Interviewer: The target is a pyridoxamine 5'-phosphate oxidase family protein from Eubacteriales Family XIII. Incertae Sedis: MKEIINFLEQNKFGNLATSADGQPYVRPFEYGFKTDDGVFFYTSDDKAVYSQLQSNPKASFCATDENLTYVQLTGDVKFTDDKKYKDMMIQNSRNASKIYQSADNPQFKVFYMPHGHAMMHKHEGGYVCDENF

The starting antibody Fv, with heavy (HC) and light (LC) chains each numbered sequentially, is: VH: EVQLQESGPSLVKPSQTLSLTCSVTGDLKKLYMSSWIRKFPGNKLEYMGYIFSKGTTNYHPSLKSRISITRDTSKNQYYLQLNSVTTEDTATYYCASESEGVWGAGTTVTVSS VL: DIVLTQSPATLSVTPGDSVSLSCRASQSIKFRLHWYQQKSHESPRLLIKYVDELESGIPSRFSGSGSGTDFTLSINSVETEDFGMYFCQQTFSSPYTFGGGTKLEIK

Predicted structure:
């Protein structure tokens, strides 16, 4: 898990997959940070991804580097209003800072995967690392 | 592209309430967060607090018991109310648009008997 | 409260000199550091946001750098219009705070 998190810290921008009514959706997305409570992300309550996660709280995130190494996280998501995690997101993401200004912005929503599956695949040699968290 | 202008009394007596108005014009679509900052004699700046256009506020902890920041969206105005003022509240008061990094011209308030 | 210490308090230069102004935070503020200019009888003007992002309309001779606790505002080839006060501000945690300022004056 340490190698996977280090990769995500170096490659924060990837894609988040969701589904609603059996239809898959995907869009560019930013990895926030990891704590003992899980892996954290953010969105706005006026975005389609928010509605999709409300109706079906399952997601997968994939980030890839320039060597075609990638990490995939898959799991159930939970939203949180805890000011601690909203503050951490603002403090760890320039994009969140610029969009929302502060954690007090009512449109700003934080969600996380408390548990799930993490996989790393290195292009050369076909190396695969699988972990539960 | 957003313009802000402060208005209110230039002299307030100790123990009274200071009330200031921030009037906003220009491209109002860009305004969603406004703040109050003051500059004391000696060039010390203090961030007093902010309000989102939807009403959520945040105040400096040392002022929290006596400050109120409010808005009237129909008039495009933001208000500062500071209760129980002392001579240490003498300052130039600014309103600012956080989203645009733009400040008003400022209004000087003296607190004196 | 996060204390921002600016140095030097005063910087005397000749137009055309290149200068650096320092802002040091009492704890890490990561990237939530901004720079303002205030000339006599004017309101503060935002120069740089988030350490190094130049505000629209600000001349390219201004630049910012640093991270964590140590930040620098650089002015390449100072012009006569650049003389005045410079303040750093953090928005990492409430209460937001400003530095004490650096006065840039003609030598």
């Amino acid at each position: 898990m340490k190698e996977i998190i280090n990769f995500l810290e170096q490659n924060k921008f990837g894609n988040l997959a969701t589904s609603a009514d059996g239809q898959p959706y995907v869009r560019p997305f930013e990895y926030g940070f990891k704590t003992d409570d899980g892996v954290f992300f953010y969105t706005s309550d006026d975005k389609a991804v928010y509605s999709q996660l409300q109706s079906n709280p399952k997601a997968s995130f994939c980030a890839t580097d320039e060597n075609l190494t990638y990490v995939q996280l898959t799991g159930d998501v939970k939203f949180t209003d805890d000011k601690k995690y909203k503050d951490m997101m603002i403090q760890n993401s320039r994009n969140a800072s610029k969009i929302y200004q502060s954690a007090d912005n009512p449109q700003f929503k934080v969600f996380y995967m408390p548990h799930g599956h993490a996989m790393m695949h290195k292009h050369e040699g076909g190396y695969v690392c699988d972990e539960n968290f | 592209e957003v313009q802000l202008q402060e208005s209110g009394p230039s002299l307030v007596k100790p123990s009274q309430t200071l009330s200031l108005t921030c009037s906003v014009t220009g491209d109002l679509k860009k305004l969603y967060m406004s703040s109050w900052i003051r500059k004391f004699p000696g060039n010390k700046l203090e961030y007093m607090g902010y309000i989102f256009s939807k009403g959520t506020t945040n105040y400096h902890p040392s002022l929290k018991s006596r400050i109120s920041i409010t808005r009237d969206t129909s008039k495009n105005q933001y208000y500062l109310q500071l209760n129980s003022v002392t001579t240490e509240d003498t300052a130039t008061y600014y309103c600012a648009s956080e989203s645009e990094g733009v400040w008003g011209a400022g209004t000087t308030v003296t607190v004196s008997s | 409260d996060i204390v921002l210490t600016q140095s030097p308090a005063t910087l005397s230069v000749t137009p055309g000199d290149s200068v650096s102004l320092s802002c040091r935070a009492s704890q890490s503020i990561k990237f939530r550091l901004h720079w303002y200019q205030q000339k006599s009888h004017e309101s503060p003007r935002l120069l740089i946001k988030y350490v190094d992002e130049l505000e629209s309309g600000i001349p390219s001779r201004f630049s910012g750098s640093g991270s964590g606790t140590d930040f620098t505002l650089s002015i390449n080839s100072v012009e006569t219009e650049d003389f005045g006060m410079y303040f750093c501000q953090q928005t990492f945690s409430s209460p937001y705070t400003f530095g004490g300022g650096t006065k840039l004056e003609i030598k």

Designer: All structures and outcomes here are computed predictions, untested by experiment.

Interviewer: HC F52, in CDR-H2, rests against target D104 and N105. Does F52->W weaken or strengthen the association?

Designer: It is predicted to weaken it greatly. No reliable bound arrangement emerges; tryptophan may be too bulky beside this target loop.

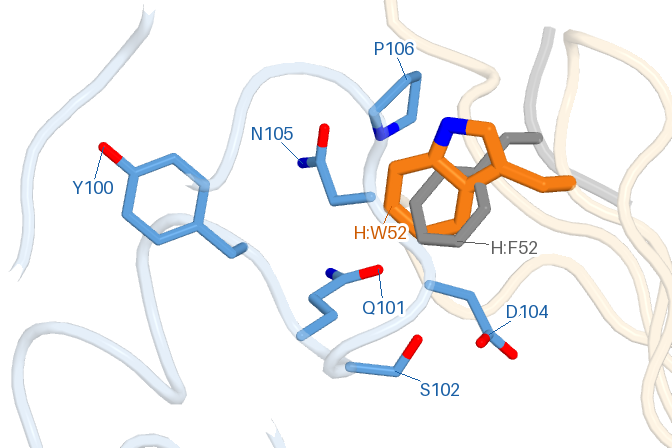
HC F52->W near target D104 and N105, with the old side chain gray, the new one orange and target residues blue. Here and below, any dashes link polar atoms that lie close in one sampled model; the description keeps to bonds found in a majority of the models.

Interviewer: LC F31, in CDR-L1, lies against target Q91 through R94, plus S97. Does F31->Y make a weaker binder?

Designer: Yes, far weaker in the prediction, which leaves the docking uncertain. Perhaps the added hydroxyl has no room.

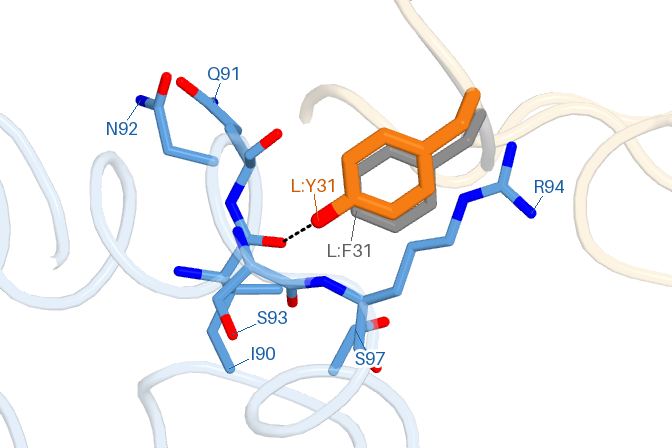
LC F31->Y beside target Q91, N92, S93, R94 and S97.

Interviewer: Should I prioritize HC F52->M, replacing the ring against target D104 and N105?

Designer: No, predicted binding falls. Methionine touches both residues, but a flexible chain probably fits less well than a flat ring of phenylalanine's size.

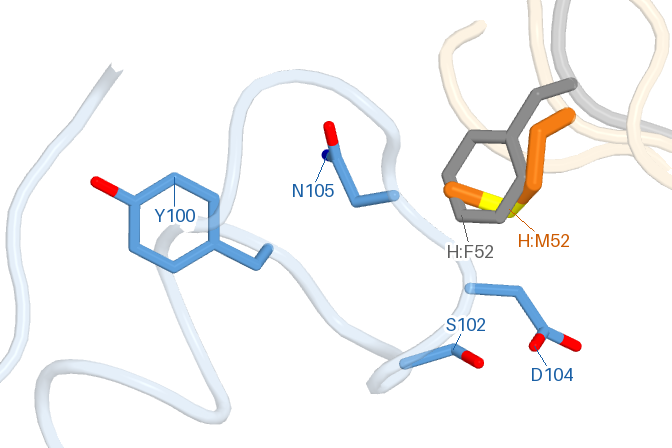
HC F52->M beside target D104 and N105.

Interviewer: LC R32, in CDR-L1, touches target I90 and hydrogen-bonds to S97 and the Q101 backbone. What is the expected affinity change for R32->L?

Designer: An increase, so this variant becomes the incumbent. Leucine trades those contacts for packing against target Q91, while LC Y50 gains a hydrogen bond to target S97. Shedding a long, positive side chain may suit a target patch bearing R94 and K98.

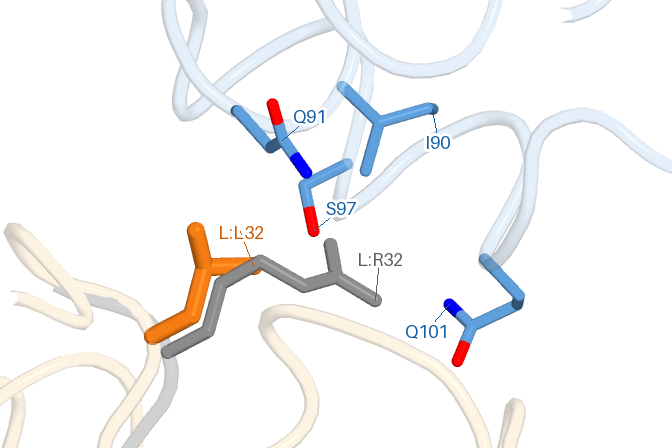
LC R32->L among target I90, Q91, S97 and Q101.

Interviewer: HC S99, in CDR-H3, grazes target Q101. LC F31 covers target Q91 through R94, and LC Y50, in CDR-L2, hydrogen-bonds to target R94 and S97 and touches K98. Would combining HC S99->R, LC F31->M and LC Y50->F loosen the grip?

Designer: Yes, the modelled grip loosens. Arginine touches target I99 and Q101, bonding to the I99 backbone, and HC Y32 bonds to target Q107. However, methionine loses target Q91 and N92, and phenylalanine packs without either hydrogen bond. The LC losses may outweigh the gains, but this variant cannot separate the edits.

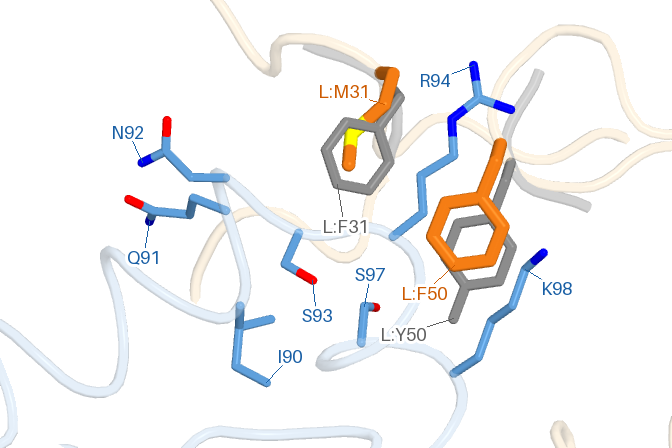
LC Y50->F and LC F31->M near target Q91 through R94, S97 and K98.

Interviewer: LC E53, in CDR-L2, forms salt bridges with target R94 and K98. Is the E53->S variant worse than the incumbent?

Designer: Yes, it is predicted to bind worse. Short, neutral serine scarcely reaches either residue, so the lost charge pairing is the likely cause.

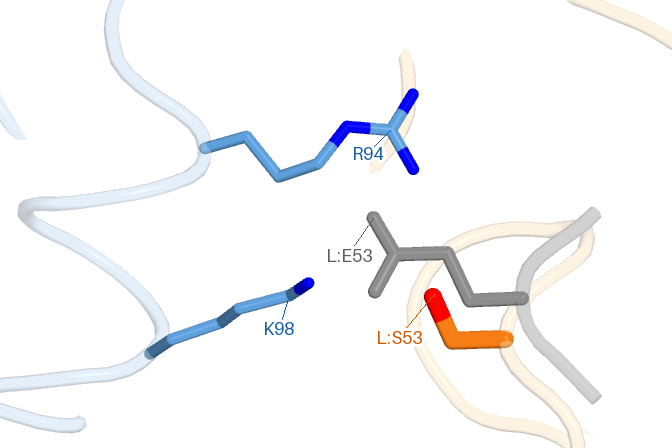
LC E53->S with target R94 and K98.

Interviewer: LC Y50 lies against target S97 and K98, with hydrogen bonds to R94 and S97. Does Y50->N weaken or strengthen the association?

Designer: It weakens it sharply in the prediction, leaving no dependable pose. Asparagine can hydrogen-bond, but presumably cannot replace the ring's reach and surface along this helix.

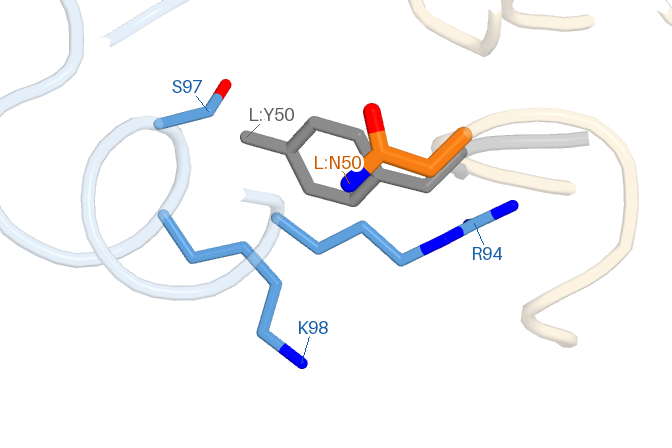
LC Y50->N beside target R94, S97 and K98.

Interviewer: HC Y32, in CDR-H1, touches target Q101 and bonds to the I99 backbone. In CDR-H2, HC Y50 hydrogen-bonds to target S102 and D104, and HC T56 touches D104. Do HC Y32->K, Y50->Q and T56->W together make a weaker binder?

Designer: Yes, a much weaker one is predicted, with its placement unresolved. Lost tyrosine contacts or crowding by tryptophan could be responsible; no single edit can be blamed.

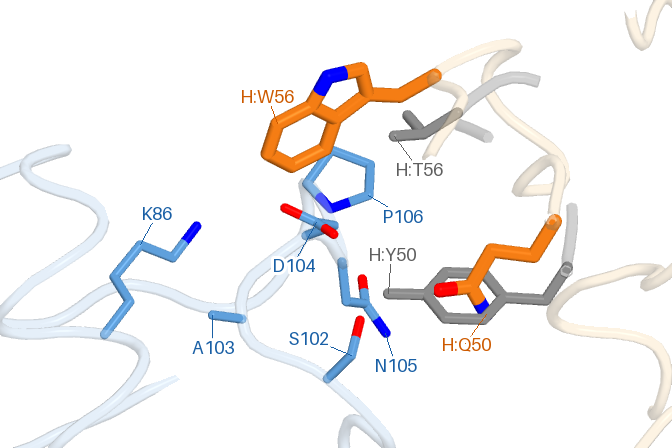
HC T56->W and HC Y50->Q near target S102 through P106.

Interviewer: HC N58, in CDR-H2, hydrogen-bonds to target D104. Should I prioritize N58->R?

Designer: No, computed binding falls. Arginine makes a salt bridge with target D104 but also approaches target K83, whose positive charge may outweigh the benefit.

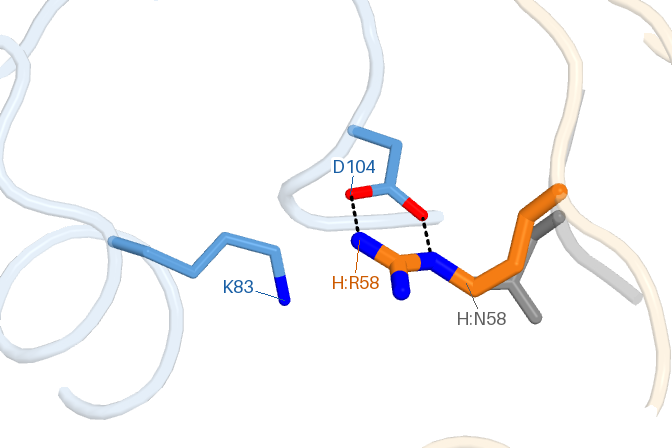
HC N58->R with target K83 and D104.

Interviewer: HC S99 only brushes target Q101. What affinity change is expected for S99->R alone?

Designer: An increase, and the edit is carried forward. Arginine's reach probably helps: it lies against target Q101 and bonds to the I99 backbone, while HC F52 gains contact with target P106. This suggests the LC edits caused the earlier combination's decline.

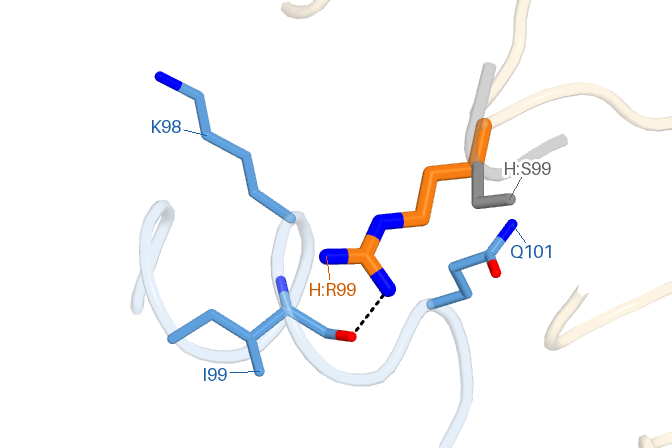
HC S99->R near target K98, I99 and Q101.

Interviewer: LC Y96, in CDR-L3, has only glancing contact with target Q101 and S102. Would the Y96->H variant lose grip?

Designer: Yes, its predicted grip loosens greatly. Histidine still grazes target Q101, and HC K54 gains contact with target Q107. These contacts don't explain so large a loss.

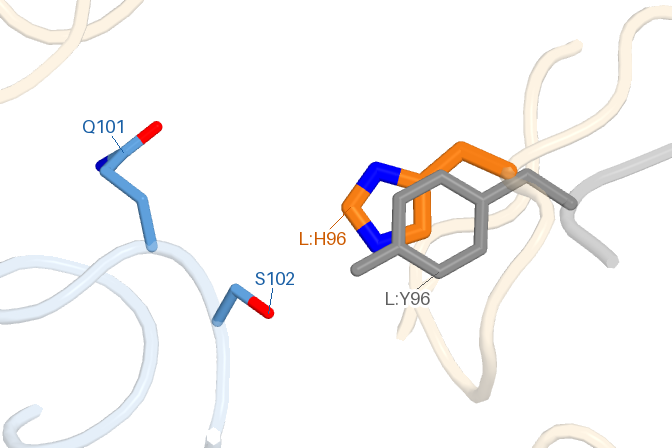
LC Y96->H beside target Q101 and S102.

Interviewer: HC M33, in CDR-H1, sits against target Q101. Is the binder worse than the incumbent after M33->L?

Designer: Yes, modelled binding is worse. Leucine keeps that contact, but HC R99 loses its bond to the target I99 backbone. The branched side chain may disturb neighboring packing.

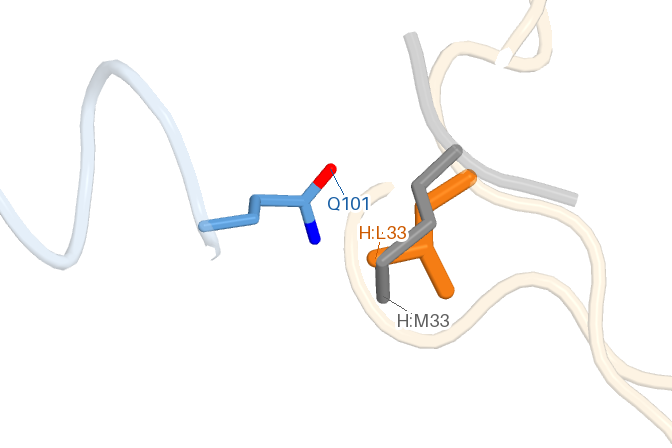
HC M33->L with target Q101.

Interviewer: HC S34, in CDR-H1, makes no consistent target contact. Does S34->W weaken or strengthen the association?

Designer: It is predicted to strengthen it, and the edit joins the incumbent. Tryptophan makes no consistent contact either, but HC R99 switches its hydrogen bond from the backbone of target I99 to that of Q101. The effect may be indirect, through packing within the antibody.

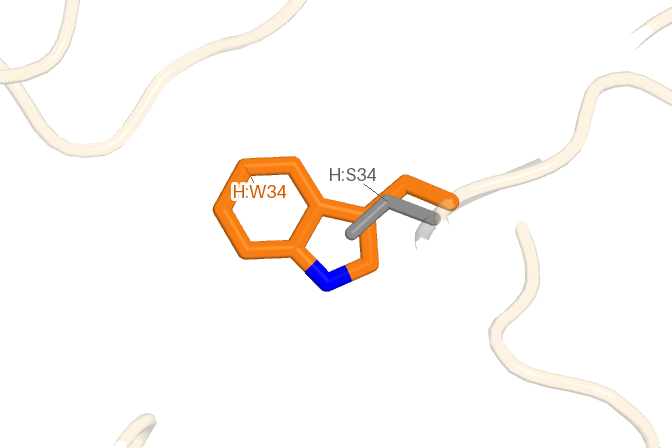
HC S34->W, with no target residue close enough to draw.

Interviewer: LC F92, in CDR-L3, touches target Q91 and hydrogen-bonds to it through its own backbone. Does F92->Y make a weaker binder?

Designer: Not weaker, just about equivalent in the prediction, so the incumbent stays. Both contacts persist, and the hydroxyl apparently adds little.

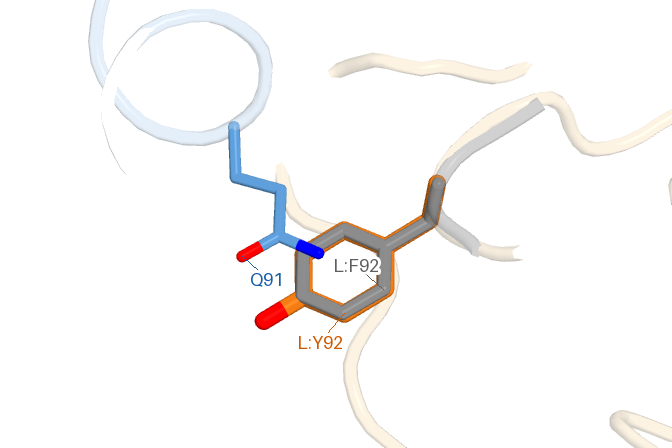
LC F92->Y beside target Q91.

Interviewer: HC R99 now lies against target Q101 and bonds to its backbone. Should I prioritize the reversion R99->S?

Designer: No, expected binding falls. Serine hardly reaches target Q101, though HC Y32 now contacts it, and HC F52 loses target S102. Arginine's reach still seems to matter.

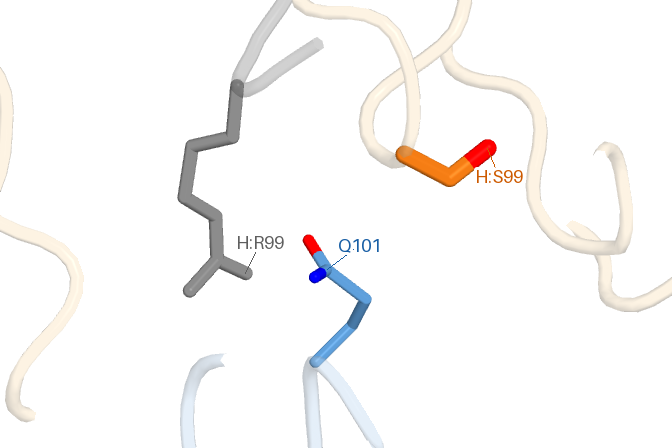
HC R99->S near target Q101, with the old binder laid onto the new pose.

Interviewer: In the incumbent, HC Y32 has no stable target contact, HC T56 touches target D104, and LC L32 touches target Q91. What is the expected affinity change for HC Y32->R, HC T56->V and LC L32->A together?

Designer: An increase, and all three are kept. Valine stays against target D104, while arginine and alanine make no lasting contact. HC L31 gains packing with target P106 and Q107, as does LC Y50 with target R94. The interface may settle more snugly, but no edit can take individual credit.

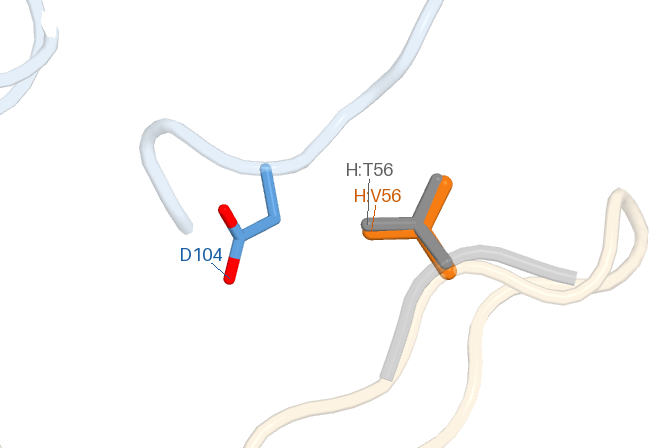
HC T56->V beside target D104.

Interviewer: HC L31, in CDR-H1, now rests on target P106 and Q107. Would L31->H loosen the grip?

Designer: No, the predicted grip stays about the same, and leucine is retained. Histidine loses those contacts, and LC Y50 loses its packing with target R94, suggesting these are dispensable.

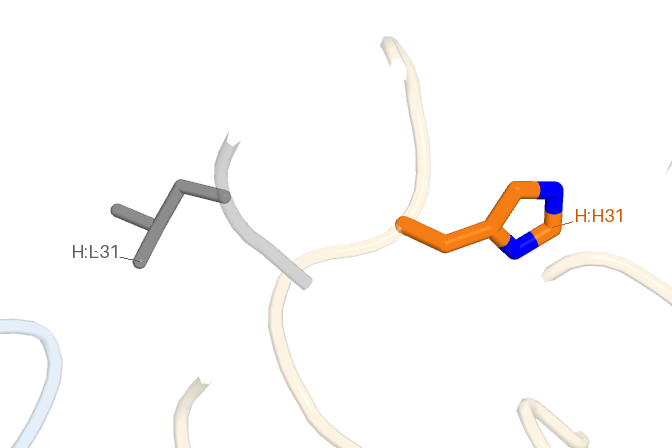
HC L31->H, with the old binder laid onto the new pose and no target residue near enough to draw.

Interviewer: Which design is best overall?

Designer: The one carrying HC Y32->R, S34->W, T56->V and S99->R, with LC R32->A by way of leucine. It is predicted to bind far better than the start, with a confidently modelled interface: VH: EVQLQESGPSLVKPSQTLSLTCSVTGDLKKLRMWSWIRKFPGNKLEYMGYIFSKGVTNYHPSLKSRISITRDTSKNQYYLQLNSVTTEDTATYYCASEREGVWGAGTTVTVSS VL: DIVLTQSPATLSVTPGDSVSLSCRASQSIKFALHWYQQKSHESPRLLIKYVDELESGIPSRFSGSGSGTDFTLSINSVETEDFGMYFCQQTFSSPYTFGGGTKLEIK

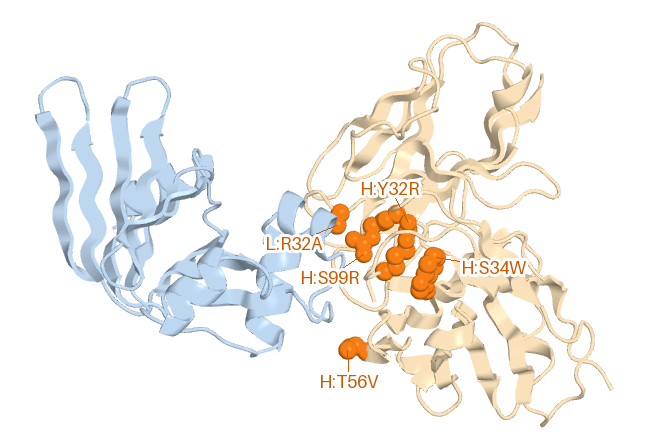
The final complex, with the target pale blue, the binder pale orange and side chains that differ from the start as orange spheres.

Interviewer: What does this target want from a binder?

Designer: Along target Q91 to K98, the predictions favor acidic LC D52 and E53 facing target R94, with E53 also pairing with K98. They favor phenylalanine at LC 31, tyrosine at LC 50, either ring at LC 92, and a smaller, neutral replacement for arginine at LC 32. LC K30 adds a hydrogen bond to target N92.

Along the target's Q101 to P106 loop, they favor HC M33 and the long HC R99 against Q101, HC Y50 bonding to S102 and D104, and phenylalanine at HC 52. HC W34 and LC Y96 are preferred despite little or no direct contact.

They disfavor enlarging the rings at LC 31 or HC 52, giving up those at LC 50 or HC 52, removing the LC 53 charge, and placing arginine at HC 58, close to target K83.